Side-chain changes in a minibinder against a Brumimicrobium PsbP-related protein

The surface covered by the binder consisted of several strands of the target, a PsbP-related protein from Brumimicrobium, together with a helix and neighbouring loops. It mixed aliphatic and aromatic side chains with polar ones, notably asparagine and glutamine. The binder was a two-helix protein of 63 residues. All structures and shifts in binding described here were computed predictions, and none was measured.

Target sequence: MKNLTFTLSFLFLTTFSFTQEWKTLDEENYLIEYPENWEVNTSGAMNTQVILFSPIVSKEDLFRENVNYIIQDLSEYKVNLDQYVEASEKQVETLVVNGKILESERLENKNGTYHKLIYTGTQGLFDLQFMQYFFVKDNIAYVLTFTCEIDQVESYQKTGERILNSFLLK

Starting binder sequence: MEETEEERREREEEEFEEAEEEYKKELEKMKEELKNSGFSKEMVKIMYLALEDLVTSFYIYVR

Predicted complex (target, then binder):
Amino acid sequence: MKNLTFTLSFLFLTTFSFTQEWKTLDEENYLIEYPENWEVNTSGAMNTQVILFSPIVSKEDLFRENVNYIIQDLSEYKVNLDQYVEASEKQVETLVVNGKILESERLENKNGTYHKLIYTGTQGLFDLQFMQYFFVKDNIAYVLTFTCEIDQVESYQKTGERILNSFLLK
Amino acid sequence: MEETEEERREREEEEFEEAEEEYKKELEKMKEELKNSGFSKEMVKIMYLALEDLVTSFYIYVR
Repeated sequence: MKNLTFTLSFLFLTTFSFTQEWKTLDEENYLIEYPENWEVNTSGAMNTQVILFSPIVSKEDLFRENVNYIIQDLSEYKVNLDQYVEASEKQVETLVVNGKILESERLENKNGTYHKLIYTGTQGLFDLQFMQYFFVKDNIAYVLTFTCEIDQVESYQKTGERILNSFLLK
Repeated sequence: MEETEEERREREEEEFEEAEEEYKKELEKMKEELKNSGFSKEMVKIMYLALEDLVTSFYIYVR
């Protein structure tokens, strides 16, 4: 009688995902986290508090995925979150070439109530997806936007969303 | 690699300046479009405040 010993070698495909290290931008009035290989711009360009850029991976890469953060003073008109979001959605529908809202959702996080808006559109040669978080507090709008080429969403969406979720109002 | 670090920074500064000019032009164009869109005056005022979010996201320069 032959004793067949089946050694069940589980092939541990240890897909050691390369762990992406994250950095913190810790500013006077806010905090945001980003992958260490992303670039940070705090120059105030285009009225932003910060722009975070994905790394340049080749000379042929004409679009960098990015996060921008803008604040808007609403005190003149006493605009609330609902009114700000309604205005933003109407702008997408009116002004964005091929504009289409994919998600519009009221949520809560550590900063309080916010609105999450996902929409697509065309800017020049780029077909883009935008993920926005809107916070309104004390007549100030705090707006974060992750911008991504549609064909790069699978590669960057989780990173972009993690950046947005890391945002902390101080 | 033929581009020095200083040449790269200078090129990036020029690209941001060009993006800033396009941003300003588009912002004014879109304000005029909203003014003529048939929305209420109150909605247009709120839309002007939110417009920078949209235009900035379109014109963040990537090269």

In the starting model, the binder's second helix ran from the target helix, around Y84 and Q91, across the strands to target N68. The first helix touched target M46 and L95, and the binder's tail lay against target I51, F53 and L62. Each variant was made from the best design so far, called the template, and compared with it. All changes refer to binder residues.

The first variant combined A19L, M30Y, F58L and I60L, and the modelled interface improved. In the tail, L60 kept target I51, N66 and N68 while exchanging F53 for M46. Binder L58 retained target Q123 and F130 but lost V96. On the first helix, Y30 lay against target L95 as methionine had, and position 19 still only grazed target M46. Leucine may have fitted the strand surface better, although no single change could be credited. All four were carried forward.

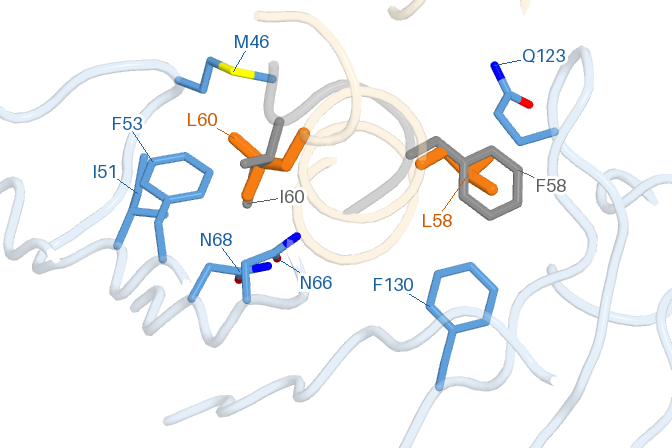
I60L and F58L, with old side chains in gray, new ones in orange, and target residues including M46, I51, F53 and F130 in blue. These views use one predicted model apiece and draw its polar contacts as dashes; the text follows the consensus of the predictions, so the two can differ.

A variant with L19V, F39N and R63S was far inferior by the score. It could not be placed reliably on the target, so only the former contacts offered clues. F39, in the loop between the binder's helices, had rested on target K90 and T94. Binder R63 had touched target L62 and R64 and hydrogen-bonded to the backbone of D61. Small polar replacements plausibly weakened both anchors.

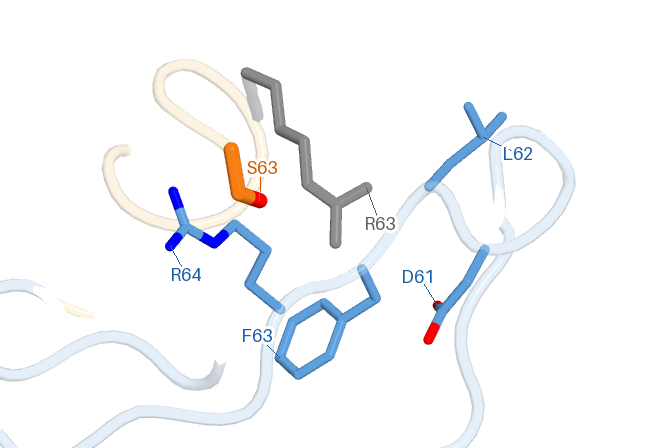
R63S beside target D61, L62, F63 and R64.

With L34A, L60F and Y61F, the modelled interface deteriorated. Alanine at binder position 34 scarcely reached target L95, against which leucine had packed. In the tail, F60 gained target F53 but lost N68, and the ring at position 61 moved from target F63, Q123 and F126 to F53 and R64. Either the reduced hydrophobic cover or the rearranged tail could have been responsible.

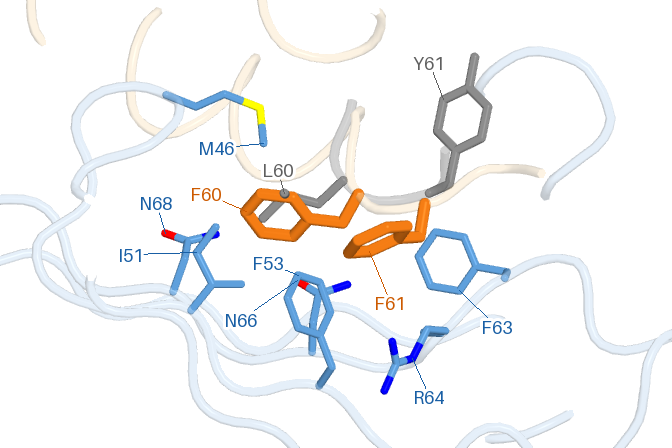
L60F and Y61F among target residues including I51, F53, F63, R64 and N68.

Pairing F39N with L54M gave a far inferior score, and no dependable model of the complex emerged. In the template, L54 on the second helix had occupied a hydrophobic patch formed by target L95, V96 and Y119. F39N had now appeared in two variants that could not be placed, which cast suspicion on the loss of its ring without clearing the more flexible methionine.

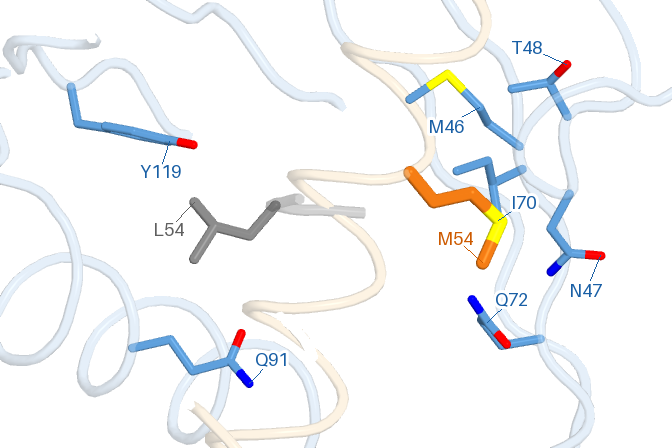
L54M, laid onto the earlier design's pose, with target residues including M46, I70, Q72, Q91 and Y119.

E33S and A50L together made the modelled interface deteriorate sharply. Binder A50 had sat against target Y84, and leucine extended to A87 and S88 as well, while binder M43 lost target E86 and K90. The larger residue may therefore have wedged the second helix away from the target helix. Serine at position 33 also gave up most of the contact with target L95.

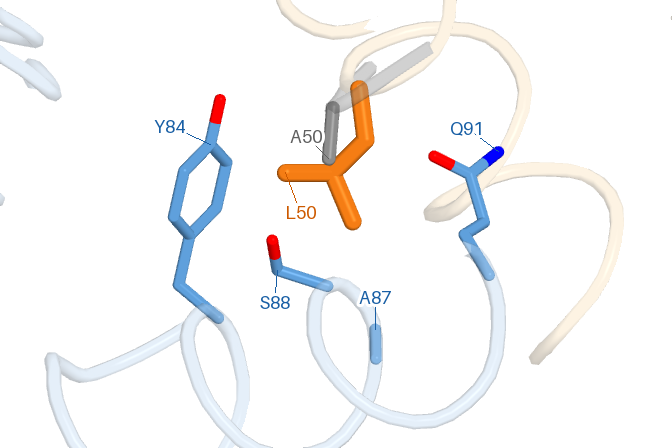
A50L facing target Y84, A87, S88 and Q91.

The variant carrying E20D and A50R was also far inferior by the score. Binder D20 preserved the hydrogen bond to the backbone of target M46. R50 formed new hydrogen bonds to target S88 and Q132, but its neighbours suffered: binder I46, L49 and L54 lost their contacts with target Q83, Q72 and Y119, respectively. As with leucine, extra bulk at position 50 seemed to unsettle the surrounding helix.

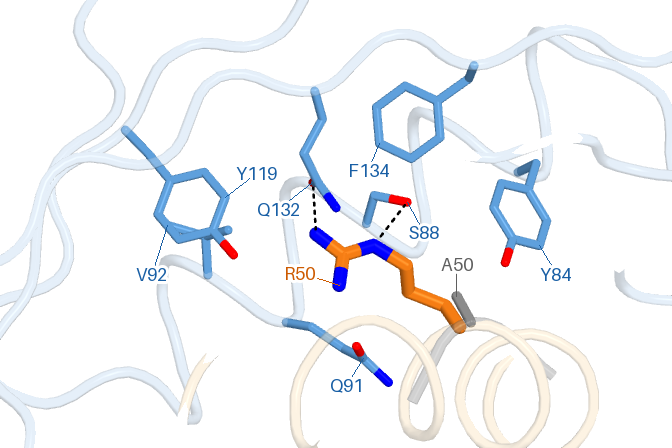
A50R with target residues including Y84, S88, Q91 and Q132.

E20D, Y23R and Y61K produced a design superior by the score, which became the template. Binder D20 and R23 both lay against target M46, although position 20 lost its hydrogen bond. K61 found no stable partner where tyrosine had touched target F63, Q123 and F126. Elsewhere, binder S57 gained target T145 and binder V62 gained target F53, but other contacts disappeared, and the balance did not readily explain the improvement. The presence of E20D here pointed to A50R as the likelier liability in the preceding variant.

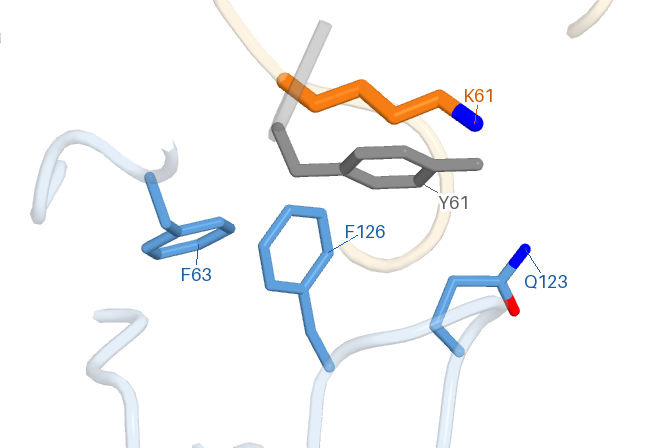
Y61K near target F63, Q123 and F126.

The modelled interface deteriorated greatly with F39K, E52Q and L60V. Lysine at binder position 39 made no lasting contact, whereas phenylalanine had leaned on target K90. The shorter V60 no longer reached target N68. New hydrogen bonds, from its backbone to target N66 and from binder Q52 to target Q72, evidently did not compensate. Removal of the F39 ring had again accompanied a large decline.

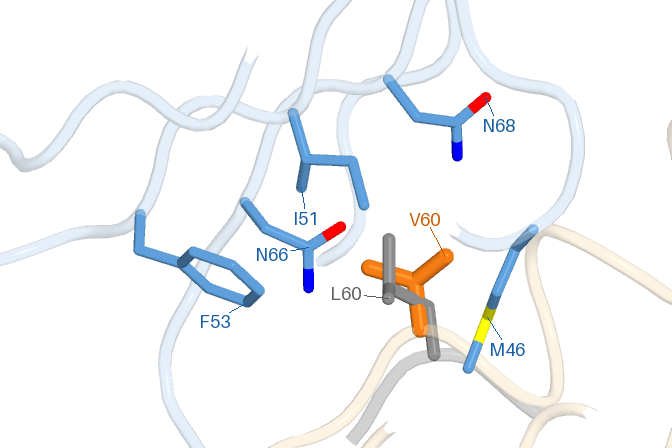
L60V against target M46, I51, F53, N66 and N68.

Combining L34Y, S37H, T56Q and V62M left the design far inferior by the score, with no trustworthy placement on the target. Binder T56 had hydrogen-bonded to the backbone of target M46 and touched I70, a close arrangement that a longer glutamine might not reproduce. Tyrosine might likewise have crowded the site of binder L34 beside target Q91 and L95. Both explanations remained conjecture.

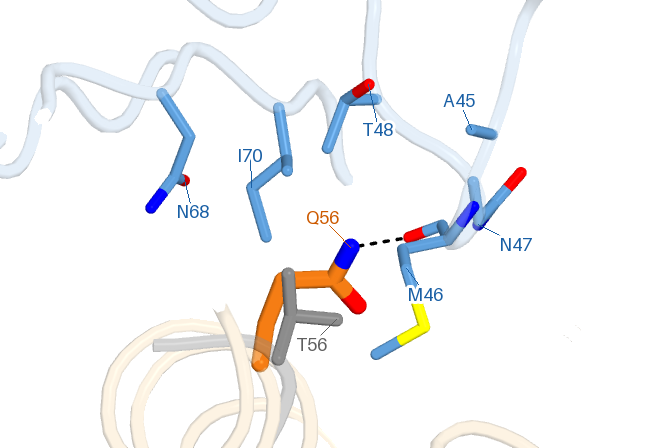
T56Q with target residues including M46, N47, N68 and I70.

E33A, L49F and L51N brought a large deterioration of the modelled interface. Binder F49 settled against target Q72, L74, Y77 and Y84, which leucine had only brushed. However, binder N51 lacked the former backbone hydrogen bond to target Q91, and binder positions 33 and 34 both lost their packing against target L95. The ring's additional contacts apparently could not offset a looser hold on the target helix.

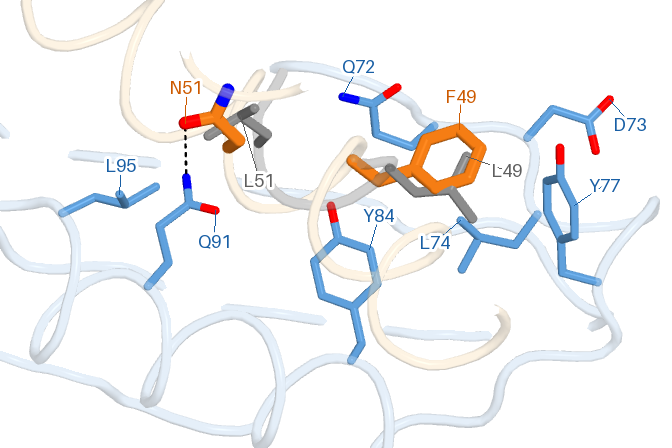
L49F and L51N with target residues including Q72, Y77, Y84 and Q91.

By the score, the variant with E12L, R23K, L34M and L54I was far inferior. L12 removed a close approach of like charges with target E39, and binder K23 added a hydrogen bond to the backbone of target M46, both seemingly favourable. Against this, binder M34 lost target L95, and binder I54 touched target Q91 instead of V96. Isoleucine branches close to the backbone and may have been the wrong shape for that patch.

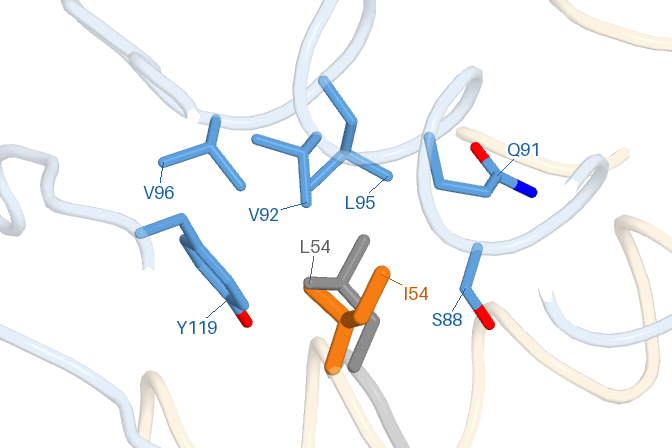
L54I near target residues including Q91, L95, V96 and Y119.

With F16L and E52N, the modelled interface improved, and both changes entered the template. Binder N52 hydrogen-bonded to target Q72, which glutamate had merely touched in the preceding template. L16 kept only target A45 from a set that had included N41, I51 and F53, while binder R8 and R9 gained target I56 and E39, respectively. The amide pairing may have helped, or the smaller leucine may have let the first helix settle differently; the two were not tested separately.

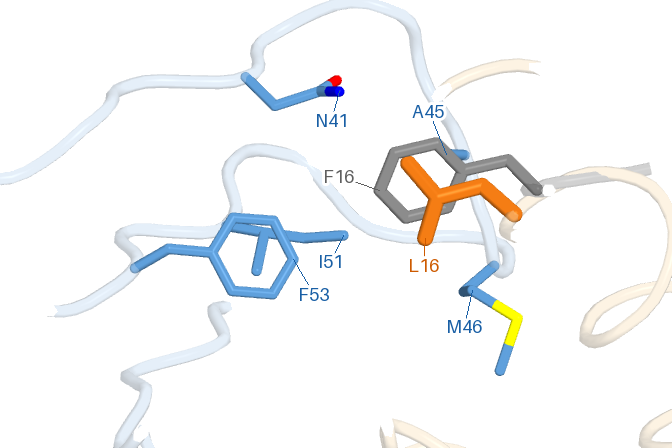
F16L beside target N41, A45, M46, I51 and F53.

D20A with L51Q proved far inferior by the score. Binder A20 still lay against target M46, but binder Q51 made only glancing contact with target Q91. The binder shifted, and its R9 lost a salt bridge to target E39. Together with the earlier asparagine variant, this suggested that position 51 was better served by a nonpolar side chain, even opposite a glutamine.

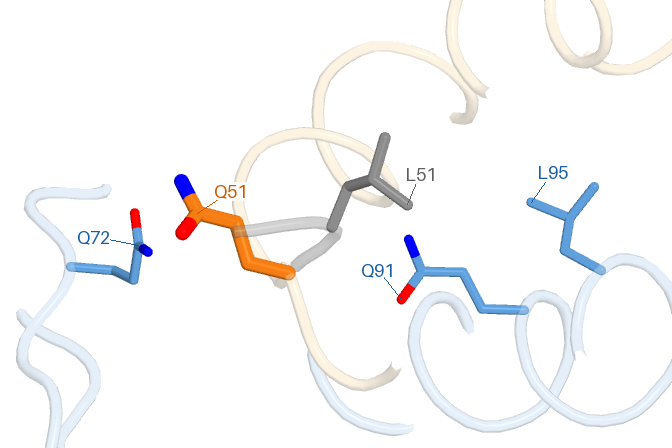
L51Q with target Q72, Q91 and L95.

After R23H, L49F, K61H and R63N, the modelled interface deteriorated. Binder F49 kept target L74 and Y77 and gained a backbone hydrogen bond to Y84, but lost Q72. In the tail, H61 added target F63, while N63 largely withdrew from target L62. Binder H23 stayed on target M46. These mixed gains and losses identified no clear cause.

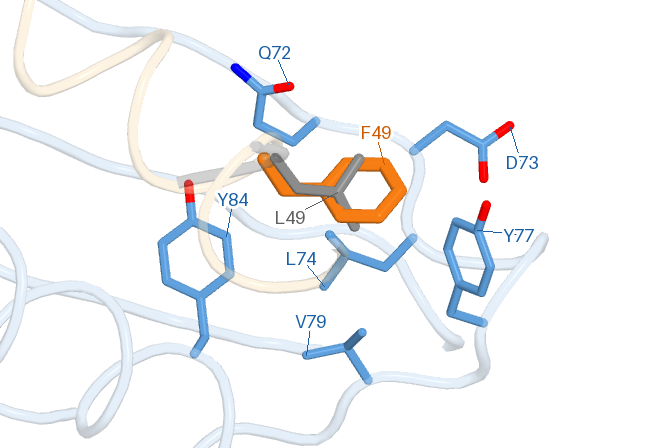
L49F among target residues including Q72, L74, Y77 and Y84.

The combination of L54Q and Y59S was inferior by the score. Binder Q54 hydrogen-bonded to target Q91 but gave up V96, as isoleucine had. Serine at position 59 lost the tyrosine's packing and hydrogen bond with target Q123, although binder L58 took up contact with that residue. The new polar interactions probably repaid only part of the lost packing.

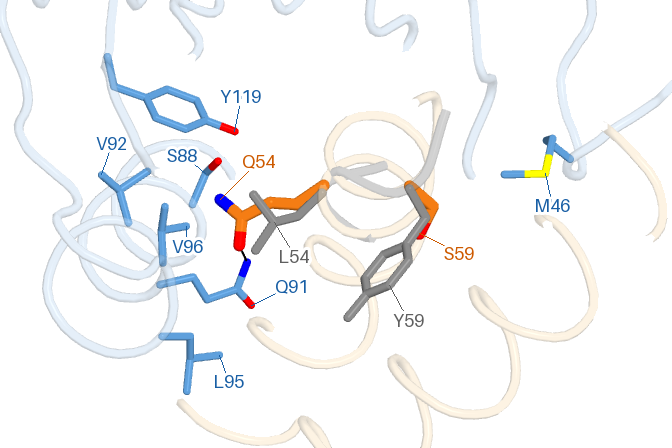
L54Q and Y59S with target residues including M46, Q91, V96 and Y119.

When E2F and L34N were introduced, the modelled interface deteriorated severely. Binder position 2 had no persistent target contact before or after. Asparagine at position 34 abandoned target Q91 and L95, the binder moved, and its E33, F39 and M43 each lost a contact with the target helix. Loss of the leucine was thus the likelier cause, though it was not isolated.

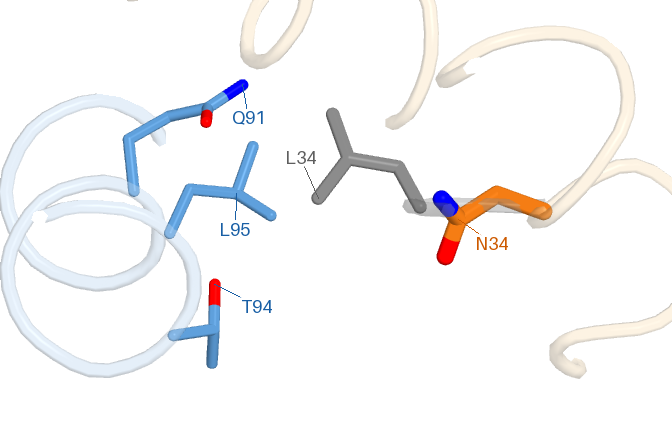
L34N opposite target Q91, T94 and L95.

The best design was the template established by the twelfth variant, carrying F16L, A19L, E20D, Y23R, M30Y, E52N, F58L, I60L and Y61K. It was far superior to the starting design by the score, and its interface was predicted with confidence.

Final binder sequence: MEETEEERREREEEELEELDEERKKELEKYKEELKNSGFSKEMVKIMYLALNDLVTSLYLKVR

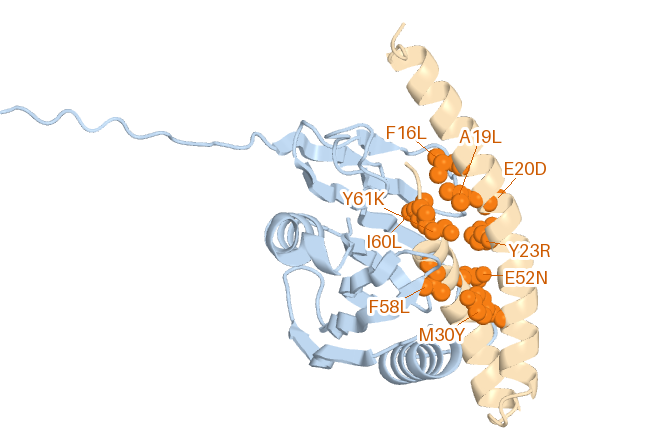
The whole final complex, with the target in pale blue, the binder in pale orange and side chains that differ from the start as orange spheres.

Because changes always came in groups, the preferences of individual positions remained inferences. Along the target helix, the predictions favoured closely fitted hydrophobic residues: binder L34 against target Q91 and L95, the F39 ring over target K90 and T94, L51 against target Q91, and L54 reaching target V96. Binder position 50, facing target Y84, was best left as alanine. Across the strands, the favoured design used short polar side chains, with N52 bonding to target Q72, D53 to target Y84 and Q132, and S57 to target N68 and T145, although the last two were never varied. Binder T56 held the backbone of target M46, and leucine at positions 16, 58 and 60 accompanied improvements.

The predictions disfavoured variants with bulk at binder position 50, phenylalanine at 49, polar residues at 39 or 51, or any tested replacement of L34, L54 or L60. An added contact or hydrogen bond did not by itself signal stronger predicted binding, particularly when packing along the target helix was lost in exchange.